Mutations in a minibinder against Fretibacterium RNA 2',3'-cyclic phosphodiesterase

The target was RNA 2',3'-cyclic phosphodiesterase from Fretibacterium.

Target sequence: MPDVEDRIRAFVAVLPPESVARDMERLLDRLRPLARCRWVTQAQLHVTLRFLGELPPSAVDRVRLGLAEVNVEPFEIELNRAGAFPNLDRPRALWLAGDRGMTELTDLARRVDDALFALGIAREERPFKPHLTLARSDGSPPPPALLEAFRSVPSFSWSCAGFSLMRSRLMPGGAVYTKL

Starting binder sequence: MSEDEKLARYYLRVLLGRLQDEEFYAVINDMEDEAKKGNESLKELVKLLDEVYDPEEINVTPEIEEEMLELLADPEIRKIIKEIMRKHGIKVQ

The predicted pose of the binder on its target:
């Protein structure tokens, strides 16, 4: 337990702009009554580019500076499909994804991985699957009303011009994400 | 510390610290399928893992951690998990 506080759980993410996050919160308000699952808060909305796990605090500045070398030419992201991991039959995560901007996000994730590897952090070995998590569930099949709502989610679009190194902290009342 | 205790800590670190979302969730679903064949200890482990897992946070109390480590100390449980992870291309000891 004391050793957990000496480690920083970190990830690299793209955050939707505040206006887009508010639009997504309106979608969440419609979805929450349709199913009992662990819906995210507006403040938790993000697209993960790379999960880092636990870092020693001494590595944070080096990682942040190395990531600052990754330049991002602005590109459009559109999230317009809802889905689930591993699938809608037995979902454990419910998410938004799209087509526009997904190739650019995949390339950005690769460049982030390259920058981290140059710092001595092991390569990400798994395929990158860009998505924005809406909820966690327990593998129970979604109720029909949720499936119906998933067929007609709004489109959410923004210009992505960067990413953030994030810390996840366990706090009373749930997780809090802060920029490193 | 016994070998089983060392391996239990290693498996817990893999499950909660090394798997990406899609891999963790696929592994959990397969573990649940195996648990339904009558392994109550595996069923309990799946329930605890699903309860604490968030890729951007781990919400583990000392009591839950000790329960998970006790379950993972069972070589039968680790054997099942190892086979599931191999199916998904994840190497473990």

Every structure and outcome here came from computer prediction rather than from an experiment.

The first candidate carried Q20M, at a binder loop position where Gln20 lay against the target's Arg126. Predicted affinity was essentially unchanged, so the starting sequence remained the working design. Met20 rested on the target's Pro127 instead, and the binder's Glu56 lost its salt bridge to target Arg136. A nonpolar side chain of similar length apparently offered no net advantage over glutamine.

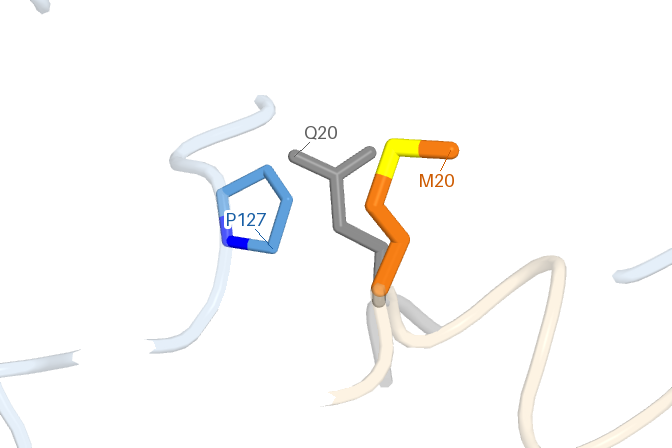
Q20M beside target Pro127, with the old binder overlaid on the new pose, the old side chain in gray, the new one in orange and the target in blue. Throughout, dashed lines are the polar contacts of just the one model drawn; the text follows the consensus of the predictions, so the two can differ.

E32K reversed the charge of Glu32, in the binder's second helix, which formed salt bridges with the target's Arg90 and Arg92. Predicted affinity decreased, and the mutation was dropped. The binder could no longer be placed reliably on the target. A lysine facing two arginines would probably replace attraction with repulsion.

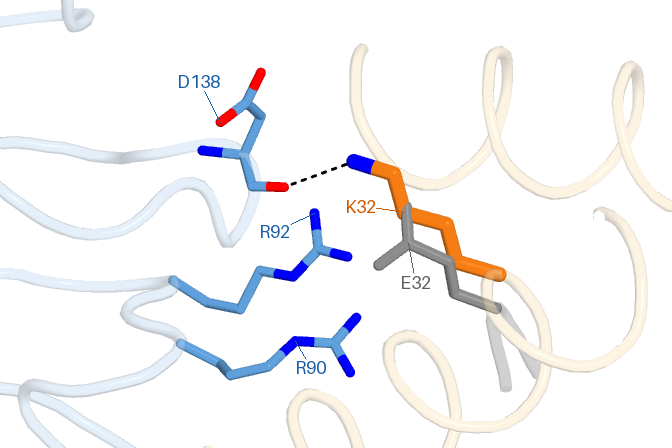
E32K with target Arg90, Arg92 and Asp138.

The binder's loop residue Glu57, which touched the target's Ala175, was changed in E57N. This made no appreciable difference to predicted affinity, and Glu57 stayed. Asn57 kept the Ala175 contact and also reached target Leu170, suggesting that a negative charge was not essential here.

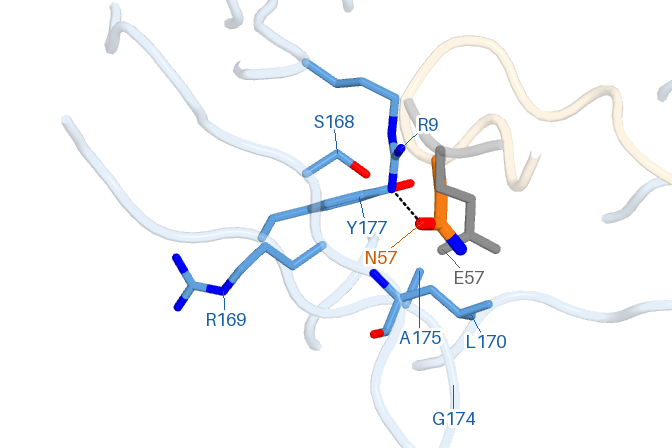
E57N among target residues including Ser168, Leu170 and Ala175.

E56D shortened the neighboring binder residue by one methylene group. Glu56 had contacted the target's Phe11, His46 and Tyr177, with hydrogen bonds to His46 and Thr48, a salt bridge to Arg136 and a backbone hydrogen bond to Ser168. The mutation was expected to enhance affinity, and this candidate became the working design. Asp56 sat against target Thr48 and hydrogen-bonded to both Thr48 and Thr133, while the binder's Arg18 gained a salt bridge to target Glu125. The shorter acid may have fitted the two threonine hydroxyls better and let the binder settle differently, even though it had fewer partners.

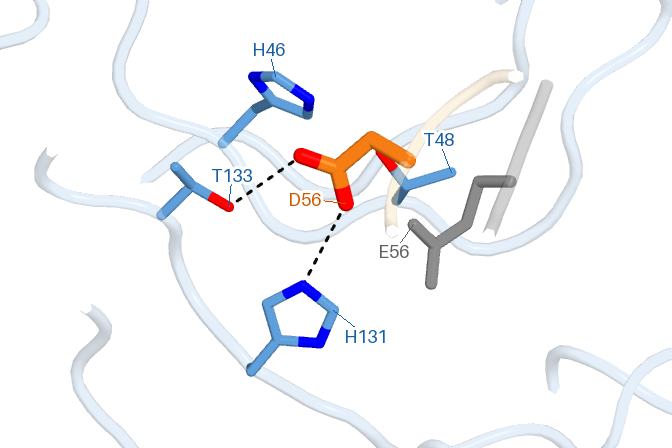
E56D with target His46, Thr48, His131 and Thr133, the old binder overlaid on the new pose.

Q20S was made on this new background, where the binder's Gln20 touched target Pro127. Predicted affinity increased greatly, and the mutation joined E56D in the working design. Ser20 still touched Pro127, and a hydrogen bond appeared between binder Tyr53 and target Arg126. Since the longer methionine had been neutral earlier, serine's small size may have helped the surrounding surfaces fit together, although its own contact explained little.

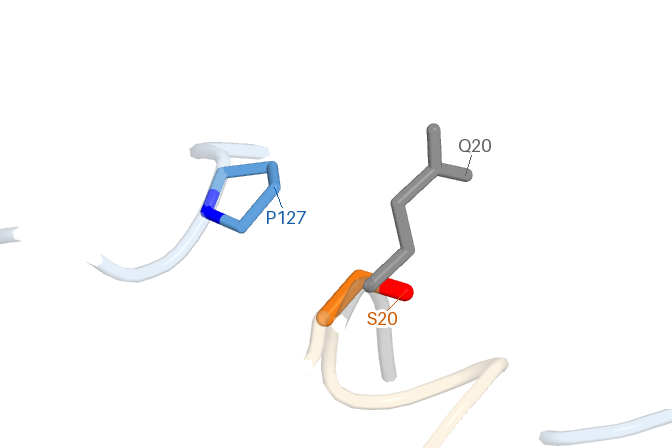
Q20S next to target Pro127.

In the binder's third helix, Asp50 formed salt bridges with target Arg92 and Arg136, and D50W replaced it with tryptophan. A large decrease in predicted affinity followed, and the candidate was set aside. Trp50 leaned on Arg92, with neither salt bridge remaining. Target Arg136 also lost hydrogen bonds to the binder's Tyr25 and the backbone of Tyr53, and paired with binder Asp56. The large, rigid ring was probably hard to accommodate beside the two arginines.

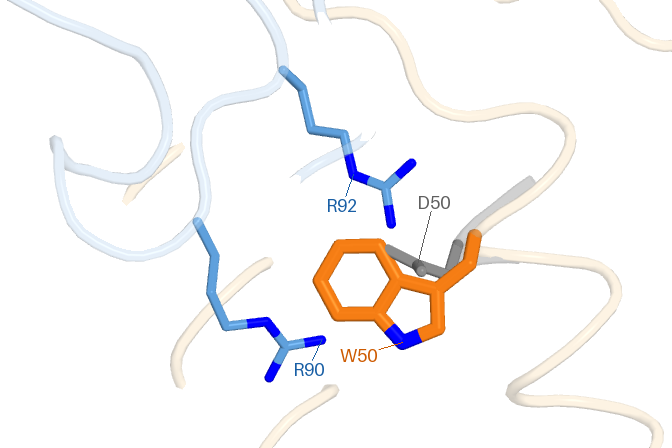
D50W with target Arg90 and Arg92, the old binder superimposed on the new pose.

E32V put a short, nonpolar side chain in place of the binder's Glu32, the partner of target Arg90 and Arg92. It was expected to reduce affinity sharply and was not kept. The binder shifted on the target, leaving Val32 against target Pro2, and binder Tyr25 and Tyr53 lost their respective hydrogen bonds to target Arg136 and Arg126. Together with the lysine result, this suggested that the acid at position 32 helped hold the binder in place on the arginine pair.

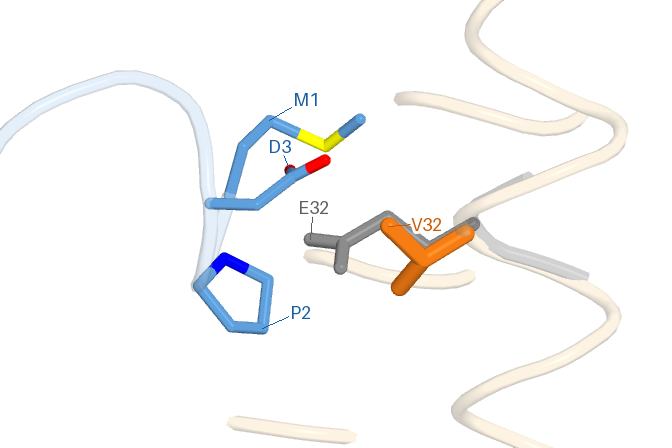
E32V with target Met1, Pro2 and Asp3, the old binder overlaid on the new pose.

The next candidate, R18V, altered Arg18 in the binder's first helix, which was salt-bridged to target Glu125. Predicted affinity held about level, and the working design kept its arginine. Val18 only grazed the target's Glu125, Arg126 and Pro127. Target Arg136 again traded its hydrogen bonds with binder Tyr25 and Tyr53 for a salt bridge with Asp56. The charge pair at position 18 therefore seemed dispensable, at least with valine in its place.

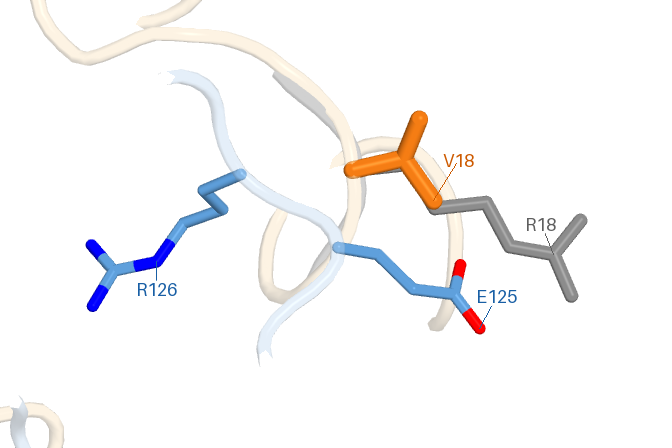
R18V near target Glu125 and Arg126.

Y25E changed Tyr25 in the binder's second helix, which lay against target Phe85, Pro86 and Arg92 and hydrogen-bonded to Arg136. Predicted affinity decreased steeply, so Tyr25 was retained. No dependable arrangement of the complex emerged. Despite the nearby target arginines, this site probably needed a broad ring to cover the nonpolar phenylalanine and proline, which a carboxylate could not supply.

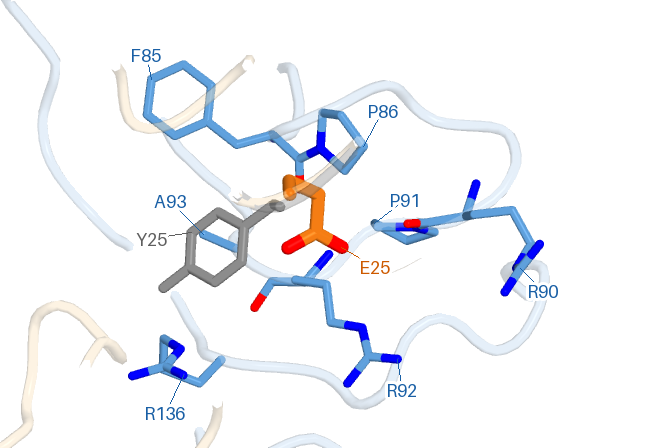
Y25E placed on the earlier design's pose, with target residues including Phe85, Pro86, Arg92 and Arg136.

In the working design, the binder's Glu57 now contacted target Arg9 and Phe51 and hydrogen-bonded to Ser168. The mutation E57F left predicted affinity much as it was and was not adopted. Phe57 lay against Phe51 and Ser168, while target Arg136 gained a contact with binder Pro55 and lost its hydrogen bonds to Tyr25 and Tyr53. With both an amide and an aromatic ring tolerated, position 57 appeared undemanding.

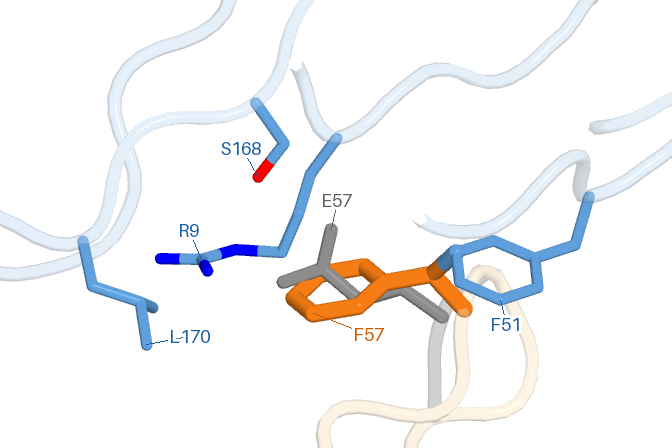
E57F with target Arg9, Phe51, Ser168 and Leu170.

D50M exchanged the binder's Asp50, which bridged target Arg92 and Arg136, for a flexible, uncharged residue. Little change in affinity was predicted, and Asp50 remained. Met50 made only glancing contact with Arg92. Target Arg136 switched from binder Tyr25 and Tyr53 to Asp56, and binder Asn59 lost a hydrogen bond to target Arg9. Because the salt bridges at position 50 could go without evident cost, tryptophan's penalty more likely came from its bulk than from the missing charge.

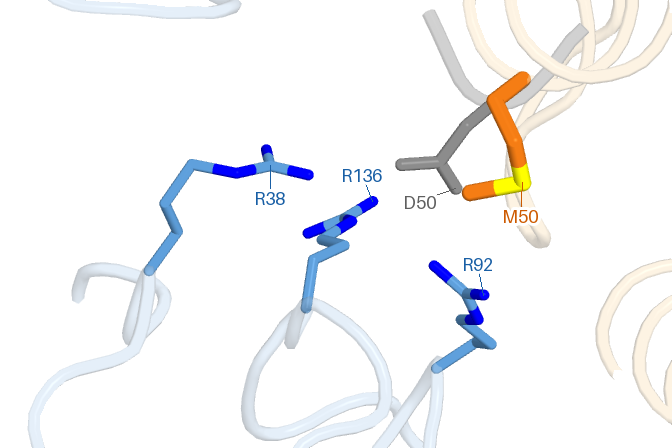
D50M with target Arg38, Arg92 and Arg136.

D50Y placed a tyrosine at the same binder position, again replacing the aspartate paired with target Arg92 and Arg136. This candidate was expected to reduce affinity and went no further. Tyr50 touched Arg92 and hydrogen-bonded to it, and Arg136 changed partners as it had with methionine. The series fitted a steric explanation, in which a flexible chain could adjust, a single ring was awkward and tryptophan's double ring was more so.

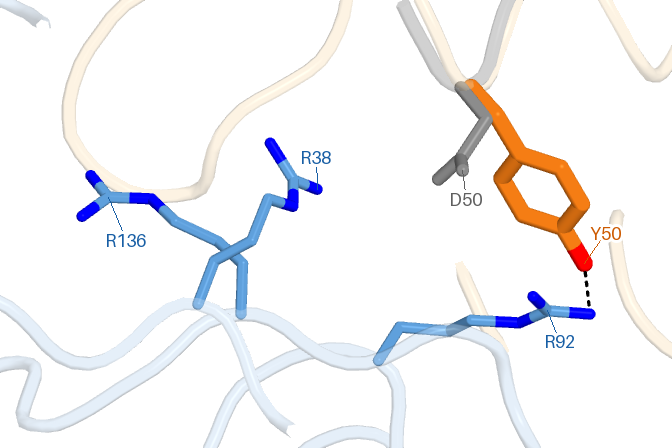
D50Y beside target Arg38, Arg92 and Arg136.

R18A trimmed the binder's Arg18, the salt-bridge partner of target Glu125, to a methyl group. Predicted affinity decreased markedly, and the working design stood. Ala18 scarcely reached target Arg126 and Pro127, and binder Tyr25 lost its hydrogen bond to target Arg136. Valine had given up the same salt bridge and hydrogen bond without penalty, so the contacts did not explain the difference. Some side-chain bulk may have been needed at this point in the helix.

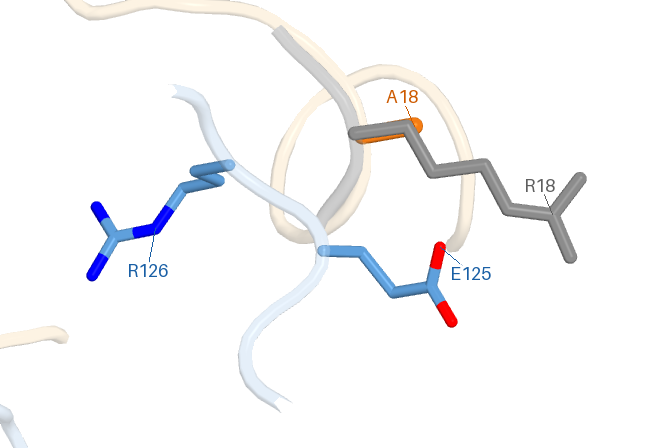
R18A near target Glu125 and Arg126.

N29E introduced an acid at Asn29 in the binder's second helix. The asparagine lay along target Arg90, hydrogen-bonded to that residue's backbone and to Arg92, and made a further hydrogen bond to Arg90 through its own backbone. The mutation was expected to reduce affinity substantially and was discarded. Glu29 touched Arg90 and formed a salt bridge with it, but the hydrogen bonds were gone. Elsewhere, binder Asp21, Glu22 and Tyr25 lost interactions with target Arg126, Pro86 and Arg136, respectively. A charge pair apparently could not replace a short amide able to both donate and accept hydrogen bonds.

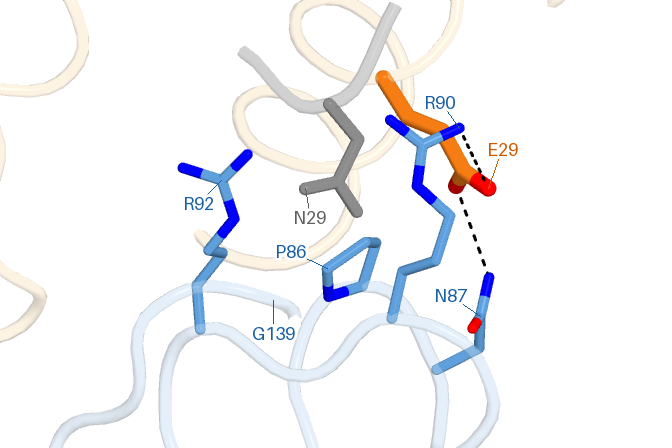
N29E among target residues including Pro86, Arg90 and Arg92.

K37L changed Lys37, a residue of the binder's second helix with no consistent target contact. Predicted affinity stayed about the same, and the mutation was not carried forward. Leu37 found no regular partner either, which was probably why its chemistry mattered so little.

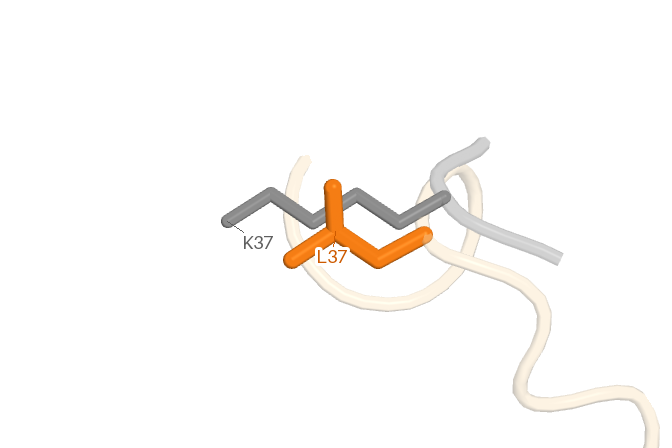
K37L, with no target residue near enough to be shown.

D56A removed the carboxylate of the binder's Asp56, which in the working design touched target His46 and hydrogen-bonded to Thr48. The result was a decrease in predicted affinity, so the aspartate stayed. Ala56 contacted target Tyr177 instead, while binder Tyr25 gained a contact with target Ala93 and lost its hydrogen bond to Arg136. This polar site seemed to reward a side chain that could accept hydrogen bonds, preferably at aspartate's reach.

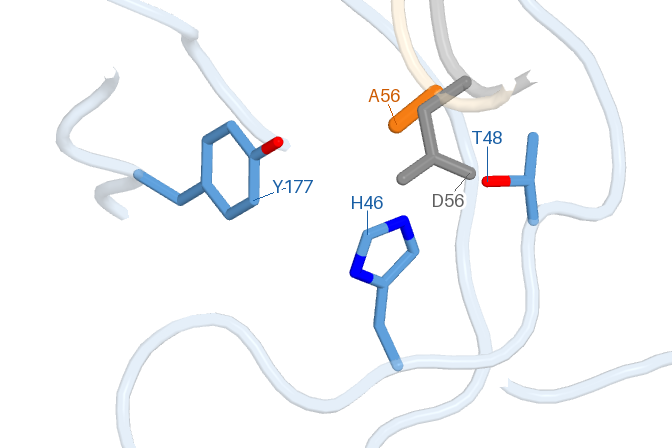
D56A with target His46, Thr48 and Tyr177.

D21P altered Asp21, at the beginning of the binder's second helix, which rested on target Phe85 and formed a salt bridge with Arg126. Predicted affinity increased, and the mutation entered the working design. Pro21 kept the Phe85 contact without the salt bridge. Binder Asp56 gained a salt bridge to target Arg136, while Tyr25 lost its hydrogen bond to that arginine and Tyr53 lost those to target Arg126 and Arg136. Proline often suits the first turn of a helix, and it may have steadied the backbone while offering Phe85 a nonpolar ring.

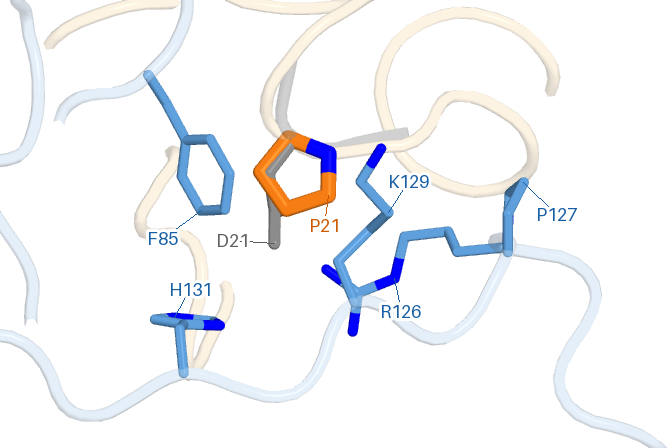
D21P with target residues including Phe85, Arg126 and Pro127.

The best design overall combined E56D, Q20S and D21P. Its predicted affinity was far higher than that of the starting binder, and its interface was modelled with confidence.

Final binder sequence: MSEDEKLARYYLRVLLGRLSPEEFYAVINDMEDEAKKGNESLKELVKLLDEVYDPDEINVTPEIEEEMLELLADPEIRKIIKEIMRKHGIKVQ

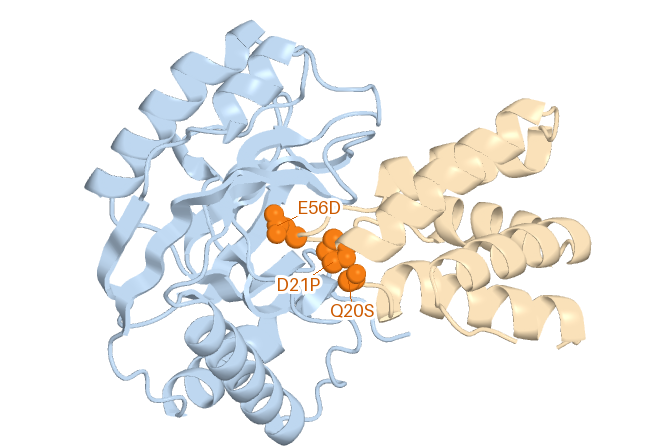
The whole final complex, with the target in pale blue, the binder in pale orange and the side chains that differ from the start as orange spheres.

Taken together, the predictions favored a binder whose second helix matched the target's surface from Phe85 to Arg92. That meant an aromatic ring at binder position 25 over target Phe85 and Pro86, asparagine at 29 for hydrogen bonds with target Arg90 and Arg92, and an acid at 32 to pair with both arginines. Binder Glu22, Asp33 and Asp54 added salt bridges to target Lys129, Arg90 and Arg136, respectively, but were never varied. The predictions also preferred a small serine at binder position 20 beside target Pro127, proline at 21 against Phe85, and aspartate at 56, which in the final model hydrogen-bonded to target Thr48, His131 and Thr133 and paired with Arg136.

Binder positions 37 and 57 tolerated the replacements tried, and the hydrogen bond between binder Tyr25 and target Arg136 was a poor guide, since it vanished in favorable, neutral and unfavorable candidates alike. The changes to avoid in the binder, as far as the predictions showed, were losing the acid at 32, placing glutamate at 25 or 29, putting a bulky aromatic ring at 50, and cutting 18 or 56 back to alanine.